# Swaps in an antibody against a TusC homolog

The target is the TusC homolog of Aliivibrio fischeri.

Target sequence, whose residues carry no prefix: MNRLGFVFQSAPHSTSKGREGLDAILAASAYSEDIQIFFIGDGVLQLLKNQEPEKILSRDYISGFKMLELYDLEEIFVCQNAMGNRGIKEEYLLIDVDSISNKDINEKLSQCDQIMVF

Starting antibody Fv, with heavy (H:) and light (L:) chains each numbered sequentially: VH: EVQLVESGGGLVKPGGSLRLSCAASGFTFSKYVMHWVRQTPEKRLEWVATINHNGNHKYFPDSVKGRFTISRDNAKNSLYLQMNSLRAEDTAVYYCARGHRNSGGRVVLAMGVWGQGTTVTVSS VL: DIVMTQTPLSLSVTPGQPASISCKSSQRLDLSTSINYLNWYLQKPGQSPQLLIYYASNRASGVPDRFSGSGSGTDFTLKISRVEAEDVGVYYCMQSIGFPFTFGGGTKVEIK

Predicted complex (target, then binder):
């Protein structure tokens, strides 16, 4: 089994890391059925529905996160503490996710054969 | 042989409703993303709706969001489009389309197989 | 929304000669240099559209090798190396990098 973990920890505003991570996931999906996606820290901000209109690049790639559900990529996790600390409810998010504890995230990451961070 | 057969088109007054059906055969329907695409009288193609393999996630352009609903019944190999509050600009041929999969069996977001279409005319 | 612009609007070709169709997008269709989310369809007279090329350059099953797609970023080309009578119809490009999926306006190919 080659389980790939993709971790988003950066906010969407001032970097291209969100787009780079989404691209890496979509490229990897051509080779693996066993992909897990994690949003931690500021990474949870990547999934908010109502992004600021000034972020043209953010708008372009954010609809790509919606498409994960079409690509057979359904193991998508968010950190409960990151959500709570930022006042984010799951209903504010663009896609369906599993909100899980830091302990559960660490357990799942320990089972990944390769991890890429963004 | 893979087949998609649309039905339910017709003439309807503005503000009316229609329900389109698409009967699928020749493939494992429950494994595929499905789409509705329409072709206007000017021959322009417009994406109308997408639904994932189990029906949990549905996507629409702003032009039809809130007026159209997509659904599927995987036990009956059927795809549906419920169209409400119809407008003259909704006049088109409506195609059911199966999402493509590459030779490795991975999802490609293109319309790999299209039905023959069903005509919807919205007119006073 | 991503605007897809096709040129020419129509093309009249002597049988056996090559044809080339351009599609330009208002935004890049690659997330990296590896995949371009641009697809080509042909609608023959009286028929439904059919997939020719997916992701810029991959021929769909059963599509003859005289059809080839190329390009990257915002500029894409469909080439027919030797046009045959059965290639008559309207060719459409479509981007699938993001919602809403959008199509080009079409290029009509005819035989002289």
């Amino acid at each position: 089994m080659n389980r790939l973990g993709f971790v988003f920890q950066s906010a969407p505003h001032s970097t291209s890391k969100g787009r780079e991570g989404l691209d890496a996931i979509l490229a990897a999906s051509a080779y693996s059925e066993d992909i897990q996606i994690f949003f931690i820290g500021d990474g949870v901000l990547q999934l908010l529905k109502n992004q600021e209109p000034e972020k043209i690049l953010s708008r372009d790639y954010i609809s790509g996160f919606k498409m994960l559900e079409l690509y057979d990529l359904e193991e998508i996790f968010v950190c409960q503490n990151a959500m709570g600390n930022r006042g984010i409810k799951e209903e504010y998010l663009l896609i369906d996710v599993d909100s899980i504890s830091n302990k559960d995230i660490n357990e799942k990451l320990s089972q990944c054969d390769q991890i890429m961070v963004f | 042989e893979v087949q998609l057969v649309e039905s339910g088109g017709g003439l309807v007054k503005p503000g009316g409703s229609l329900r389109l059906s698409c009967a699928a055969s020749g493939f494992t329907f429950s494994k595929y993303v499905m789409h509705w695409v329409r072709q206007t009288p000017e021959k322009r193609l417009e994406w109308v709706a997408t639904i994932n393999h189990n029906g949990n996630h549905k996507y629409f352009p702003d032009s039809v969001k809130g007026r159209f609903t997509i659904s599927r019944d995987n036990a009956k190999n059927s795809l549906y489009l419920q169209m409400n509050s119809l407008r003259a600009e909704d006049t088109a041929v409506y195609y059911c389309a199966r999402g493509h999969r590459n030779s490795g069996g991975r999802v490609v977001l293109a319309m790999g197989v299209w039905g023959q279409g069903t005509t919807v005319t919205v007119s006073s | 929304d991503i605007v897809m612009t096709q040129t020419p609007l129509s093309l009249s070709v002597t049988p056996g000669q090559p044809a080339s169709i351009s599609c330009k997008s208002s935004q890049r269709l690659d997330l990296s240099t590896s995949i371009n989310y641009l697809n080509w369809y042909l609608q023959k007279p009286g028929q439904s559209p059919q997939l020719l090329i997916y992701y810029a350059s991959n021929r769909a099953s059963g599509v003859p090798d005289r059809f080839s797609g190329s390009g990257s970023g915002t500029d894409f080309t469909l080439k027919i190396s030797r046009v045959e009578a059965e290639d008559v119809g309207v060719y459409y490009c479509m981007q699938s990098i993001g919602f809403p999926f959008t199509f080009g306006g079409g290029t009509k190919v005819e035989i002289k």

All structures and binding changes come from a prediction model's assessment of each variant, not from measurement.

## Valine in place of L:Asp30, glutamate in place of L:Tyr37

Q: Do these CDR-L1 swaps weaken or strengthen the binder's grip?

A: Neither, the predicted grip is essentially unchanged. L:Val30 grazes Arg19 and Asp60, where aspartate had no lasting contact. L:Glu37 hydrogen-bonds to Tyr71, which the tyrosine only brushed. CDR-H2 gains hydrogen bonds while H:Arg106 loses its salt bridge to Glu33, so gains and losses may cancel. The starting design remains the template, the best design so far.

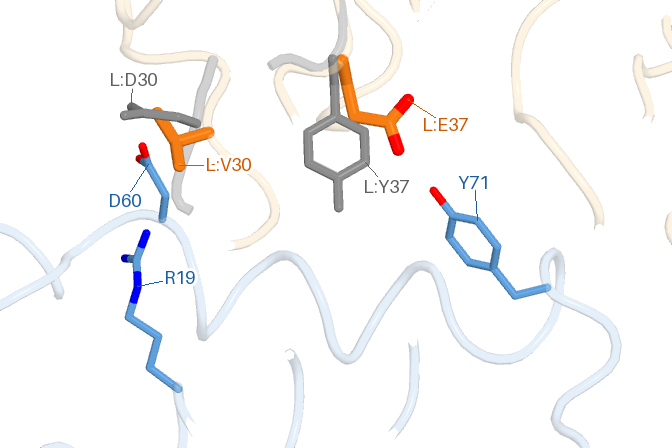
Valine in place of L:Asp30 and glutamate in place of L:Tyr37, with old side chains overlaid in gray, new ones in orange, and target Arg19, Asp60 and Tyr71 in blue. In every panel, a dashed line is a polar contact in that particular model; only those that persist from model to model count as bonds in the text.

## Lysine in place of H:Asn56, tyrosine in place of L:Leu31

Q: How does this pair affect recognition of the target?

A: Predicted recognition improves greatly. In CDR-H2, H:Lys56 forms a salt bridge with Asp96, where asparagine had no steady partner. L:Leu31 lay against Asp23 alone; the larger tyrosine also covers Leu22, Leu26, Tyr61 and Gly64, and its backbone hydrogen-bonds to Arg19 and Arg59. Charge pairing, added burial or both could be responsible. Both swaps enter the template.

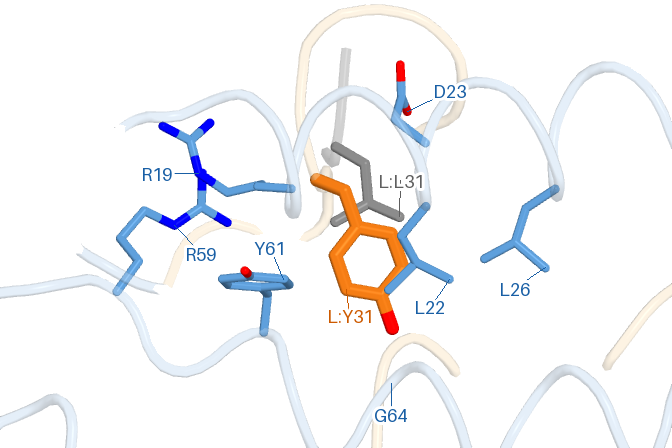
Tyrosine in place of L:Leu31, with target Arg19, Leu22, Asp23, Leu26, Arg59 and Tyr61.

## Leucine in place of H:Gly104, lysine in place of H:Arg106, glutamate in place of L:Thr33

Q: Do these swaps in CDR-H3 and CDR-L1 help or hurt?

A: They help predicted binding. H:Leu104 reaches the target's Tyr31, adding a nonpolar contact that glycine lacked. H:Lys106 also meets that tyrosine and keeps the Glu33 salt bridge, though arginine's hydrogen bonds to the target backbone disappear. L:Glu33, like threonine, only skims Asp23. Covering the target's ring plausibly matters, but no swap is isolated. All three are carried forward.

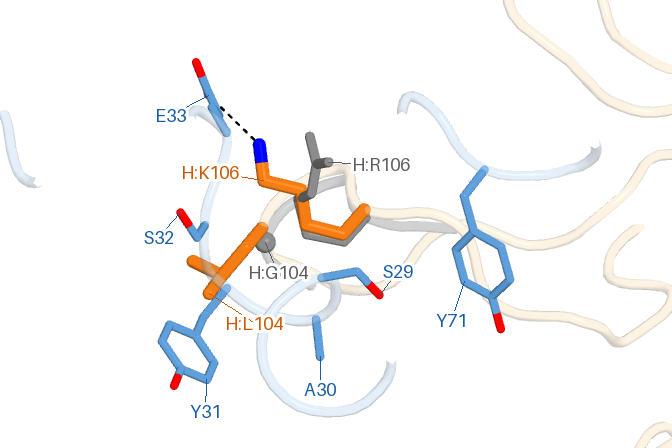
Leucine in place of H:Gly104 and lysine in place of H:Arg106, with target Ser29 through Glu33 and Tyr71.

## Valine in place of H:Leu109

Q: Does this CDR-H3 swap loosen or tighten the grip?

A: It tightens the predicted grip slightly. Both side chains rest against Met67, Leu70 and Tyr71, a hydrophobic patch on a target helix, so the contacts do not explain the difference. Valine joins the template.

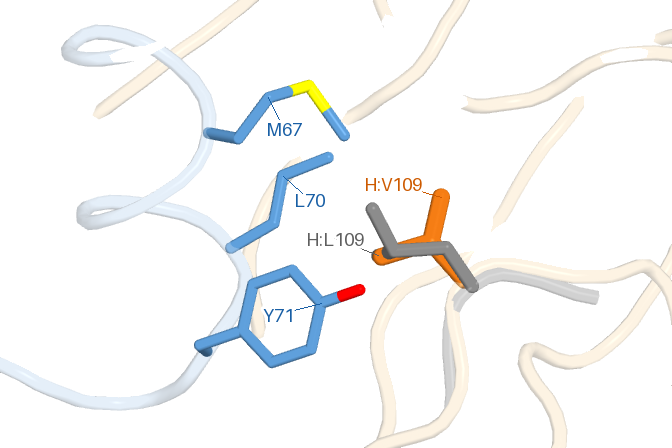
Valine in place of H:Leu109, with target Met67, Leu70 and Tyr71.

## Leucine in place of H:Val33

Q: What does this CDR-H1 swap do to recognition?

A: Modelled recognition looks essentially the same. Leucine touches Leu70 as valine does, and its extra carbon finds no new partner. A few contacts elsewhere lapse, including that of H:Thr50 with Leu70. The template keeps valine.

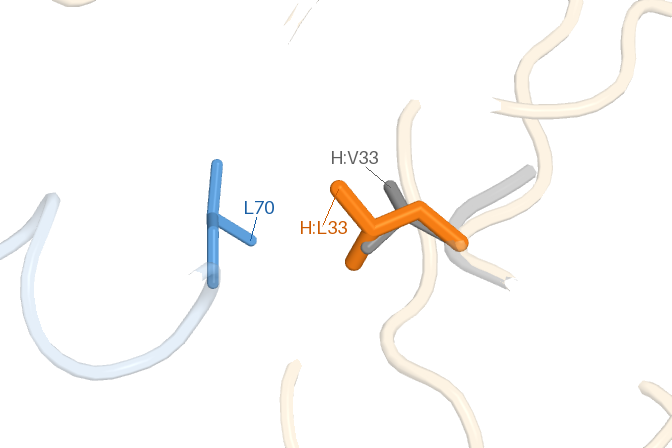
Leucine in place of H:Val33, beside target Leu70.

## Leucine in place of L:Tyr31

Q: Does restoring the original CDR-L1 residue help or hurt?

A: Neither, in the prediction. Leucine gives up Leu26, Tyr61 and Gly64 but retains Leu22, Asp23 and the backbone hydrogen bonds to Arg19 and Arg59. The ring's wider reach therefore seems dispensable in this template, a caution against crediting it with the earlier large gain. Tyrosine stays.

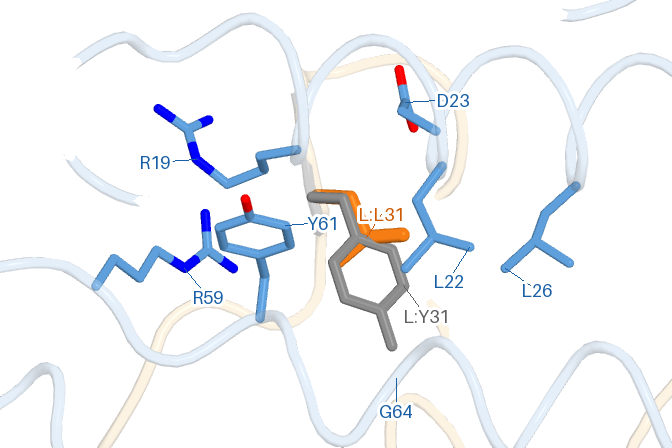
Leucine in place of L:Tyr31, with target Arg19, Leu22, Asp23, Leu26, Arg59 and Tyr61.

## Aspartate in place of L:Tyr31

Q: Is the grip weaker or stronger with an acid at this position?

A: The predicted grip is weaker. Aspartate loses the backbone hydrogen bonds and all of tyrosine's packing except against Asp23, where two negative charges now sit close together. Since leucine is tolerated, repulsion and lost anchoring are likelier causes than the missing ring. The template is unchanged.

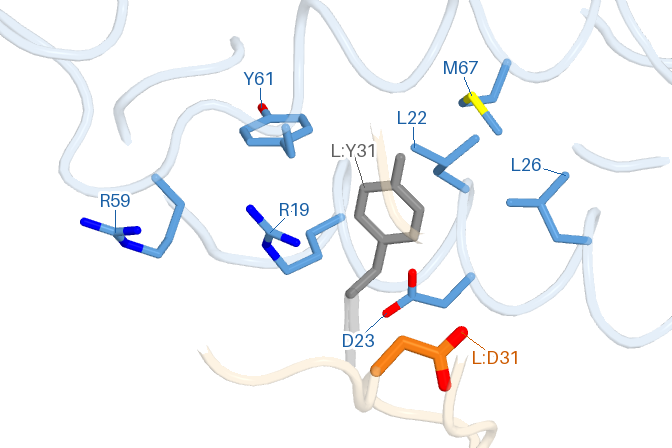
Aspartate in place of L:Tyr31, with target Arg19, Leu22, Asp23, Leu26 and Arg59.

## Methionine in place of H:Val109

Q: How does recognition respond to a longer side chain here in CDR-H3?

A: Computed recognition stays about the same. Methionine meets Met67, Leu70 and Tyr71 just as valine does. The patch appears to accept several nonpolar shapes, with only slight differences among those tried. Valine is retained.

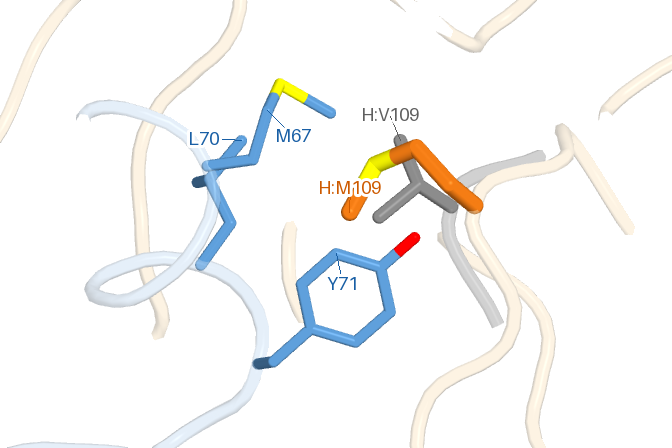
Methionine in place of H:Val109, with target Met67, Leu70 and Tyr71.

## Tyrosine in place of H:Asn52, histidine in place of H:Tyr59

Q: Do these CDR-H2 swaps help or hurt?

A: They hurt predicted binding. H:Tyr52 presses against Glu69 and Leu70, which asparagine hardly reached, and hydrogen-bonds to Glu74 and the Glu69 backbone. H:His59 preserves tyrosine's bond to Glu69 but loses Leu70, as does H:Thr50, and H:His53 loses its bond to Asp72. These losses may outweigh the additions, though either swap could be the cause. Neither is kept.

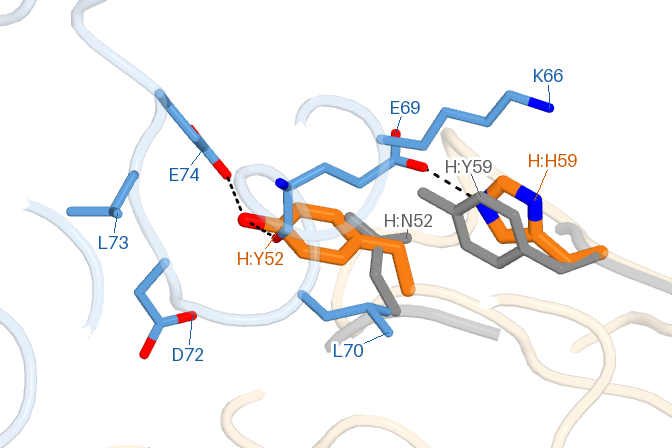
Tyrosine in place of H:Asn52 and histidine in place of H:Tyr59, with target Glu69, Leu70, Asp72 and Glu74.

## Glycine in place of H:Leu104, leucine in place of H:Val109, asparagine in place of L:Ser34

Q: Do two CDR-H3 reversions and a CDR-L1 swap weaken or strengthen the grip?

A: They weaken the modelled grip. Glycine gives up leucine's contact with the target's Tyr31. H:Leu109 keeps valine's partners but undoes an earlier slight gain, while L:Asn34, like serine, just brushes Asp23 and Ala27. Uncovering the target's ring may contribute, but its share is unknown. The template stands.

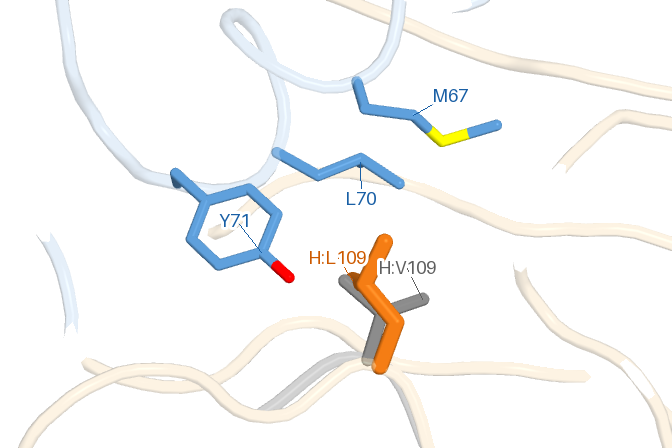
Leucine in place of H:Val109, with target Met67, Leu70 and Tyr71.

## Glutamine in place of H:Lys106, lysine in place of H:Val107

Q: What happens to recognition when a positive charge moves one position along CDR-H3?

A: Predicted recognition suffers badly. H:Gln106 loses the Glu33 salt bridge and, of lysine's contacts from Ser29 to Ser32, keeps only Ala30. H:Lys107 still lies against Tyr71 and pairs with Asp72, but H:Arg101 loses its own bridge to that acid. H:Asn102 and H:Leu104 also let go of the target, suggesting that much of the loop is unsettled. Both swaps are dropped.

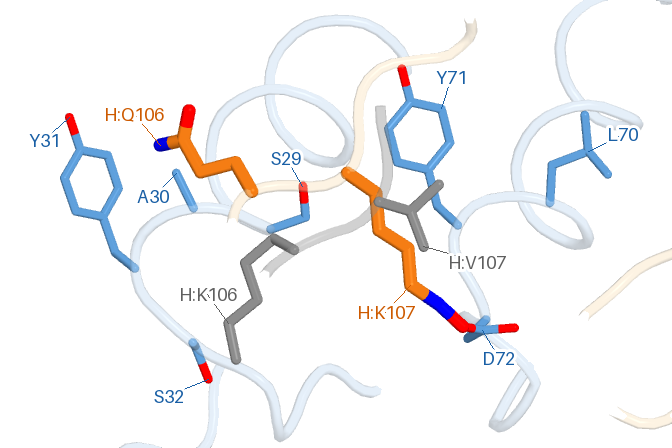
Glutamine in place of H:Lys106 and lysine in place of H:Val107, with target Ser29 through Ser32, Tyr71 and Asp72.

## Aspartate in place of H:Thr50, tryptophan in place of H:Tyr59, glutamine in place of L:Tyr31

Q: Does this combination in CDR-H2 and CDR-L1 help or hurt?

A: It is predicted to hurt. H:Asp50 keeps threonine's contact with Leu70, setting a charge against a nonpolar side chain. H:Trp59 touches Glu69 and Leu70 but lacks tyrosine's hydrogen bond. L:Gln31 holds the backbone bonds, yet its packing shrinks to Asp23. Each is a plausible cost, and none enters the template.

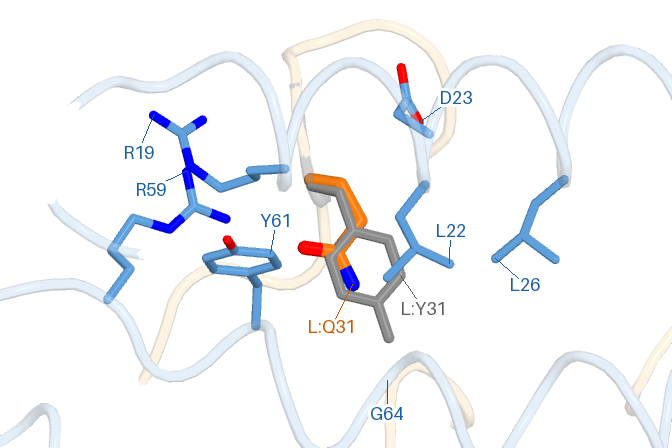
Glutamine in place of L:Tyr31, with target Arg19, Leu22, Asp23, Leu26, Arg59 and Tyr61.

## Glycine in place of H:Thr50, isoleucine in place of L:Arg28

Q: Does the grip slacken or firm up with these swaps?

A: Neither, the expected grip is much the same. Glycine loses threonine's contact with Leu70. In CDR-L1, isoleucine stays against Arg59 without arginine's like charge. A loss and a relief may balance, or both may be minor. The template remains as it is.

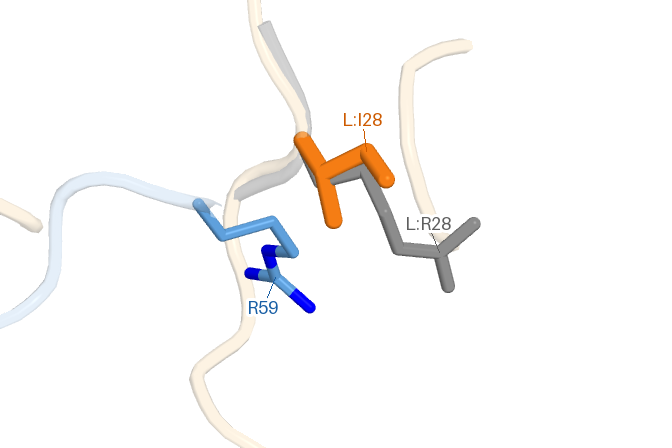
Isoleucine in place of L:Arg28, beside target Arg59.

## Arginine in place of H:Asn52, leucine in place of H:Lys106, tyrosine in place of H:Val107

Q: How well does the binder recognise the target after these heavy-chain swaps?

A: Less well, by prediction. H:Arg52 turns a marginal contact into a Glu74 salt bridge and bonds to the target backbone, and H:Tyr107 adds Leu70 to valine's Tyr71 contact. However, H:Leu106 cannot pair with Glu33, H:Val109 loses Leu70, and L:Tyr55 loses its bond to Tyr71. The larger side chains may displace established contacts. None is adopted.

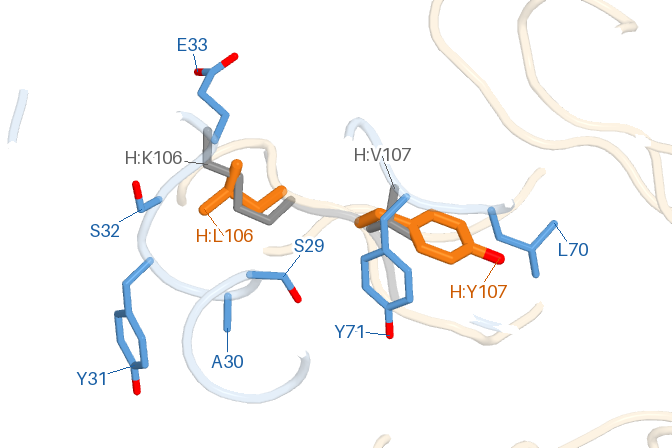
Leucine in place of H:Lys106 and tyrosine in place of H:Val107, with target Ser29 through Glu33, Leu70 and Tyr71.

## Arginine in place of H:His53, aspartate in place of H:His57, tyrosine in place of L:Phe99

Q: Do these CDR-H2 and CDR-L3 swaps help or hurt?

A: Neither, as computed. H:Arg53 converts a hydrogen bond with Asp72 into a salt bridge. H:Asp57 puts negative charge near histidine's former partners, Glu69 and Asp96, perhaps offsetting that attraction. L:Tyr99 covers Lys66, Met67 and Leu70 as phenylalanine does. The template is kept.

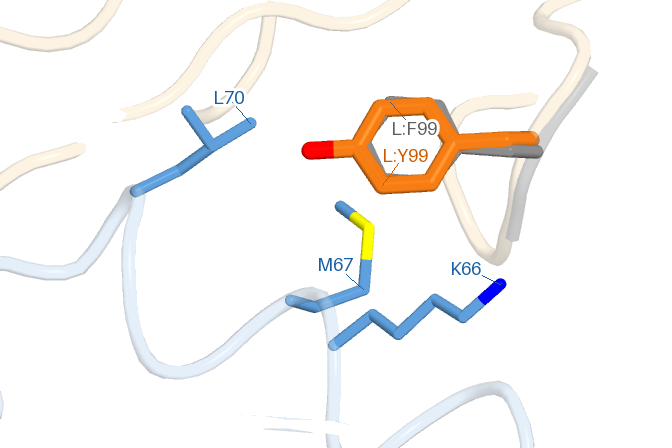
Tyrosine in place of L:Phe99, with target Lys66, Met67 and Leu70.

## Valine in place of H:His57, leucine in place of H:Lys106

Q: Do these nonpolar swaps weaken or strengthen the grip?

A: Neither, the predicted grip hardly moves. H:Val57 keeps Glu69 but leaves Asp96, while H:Lys56 pairs with Glu69 and H:Tyr59 loses its contacts. H:Leu106 gives up Ser29 and the Glu33 salt bridge but still covers the target's Ala30, Tyr31 and Ser32. That packing may matter more than the charge, although the other swap could be compensating. The template does not change.

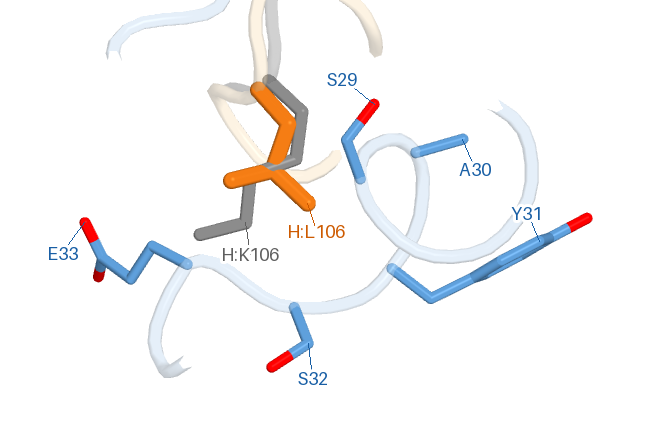
Leucine in place of H:Lys106, with target Ser29 through Glu33.

## What this target wants from a binder

The best design is the template from the fourth step, predicted to bind far better than the start. It carries H:Lys56, H:Leu104, H:Lys106, H:Val109, L:Tyr31 and L:Glu33.

Final sequence: VH: EVQLVESGGGLVKPGGSLRLSCAASGFTFSKYVMHWVRQTPEKRLEWVATINHNGKHKYFPDSVKGRFTISRDNAKNSLYLQMNSLRAEDTAVYYCARGHRNSLGKVVVAMGVWGQGTTVTVSS VL: DIVMTQTPLSLSVTPGQPASISCKSSQRLDYSESINYLNWYLQKPGQSPQLLIYYASNRASGVPDRFSGSGSGTDFTLKISRVEAEDVGVYYCMQSIGFPFTFGGGTKVEIK

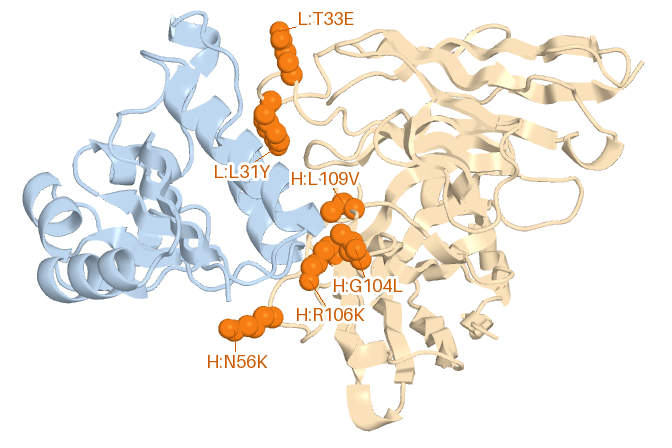
The whole final complex, with the target pale blue, the binder pale orange and side chains that differ from the start as orange spheres.

The predictions favor nonpolar cover over the target's Met67, Leu70 and Tyr71, supplied by H:Val107, H:Val109, L:Phe99 and L:Phe101, with H:Tyr59 alongside. Near Leu22 and Asp23, they favor tyrosine or leucine at L:31, its backbone bonded to Arg19 and Arg59. Around the target's Ala30 and Tyr31, they favor leucine at H:104 together with a substantial hydrocarbon stretch at H:106, whose charge may be optional. The acidic rim appears to suit positive or hydrogen-bonding partners, such as H:Arg101 and H:His53 at Asp72.

The predictions disfavor an acid at L:31 and, most strongly, the paired swap that moves lysine from H:106 to H:107. Combinations that enlarge H:Asn52 or replace H:Tyr59 also fare worse, though no single swap is isolated. New contacts seem to offer little when established ones are lost along the way.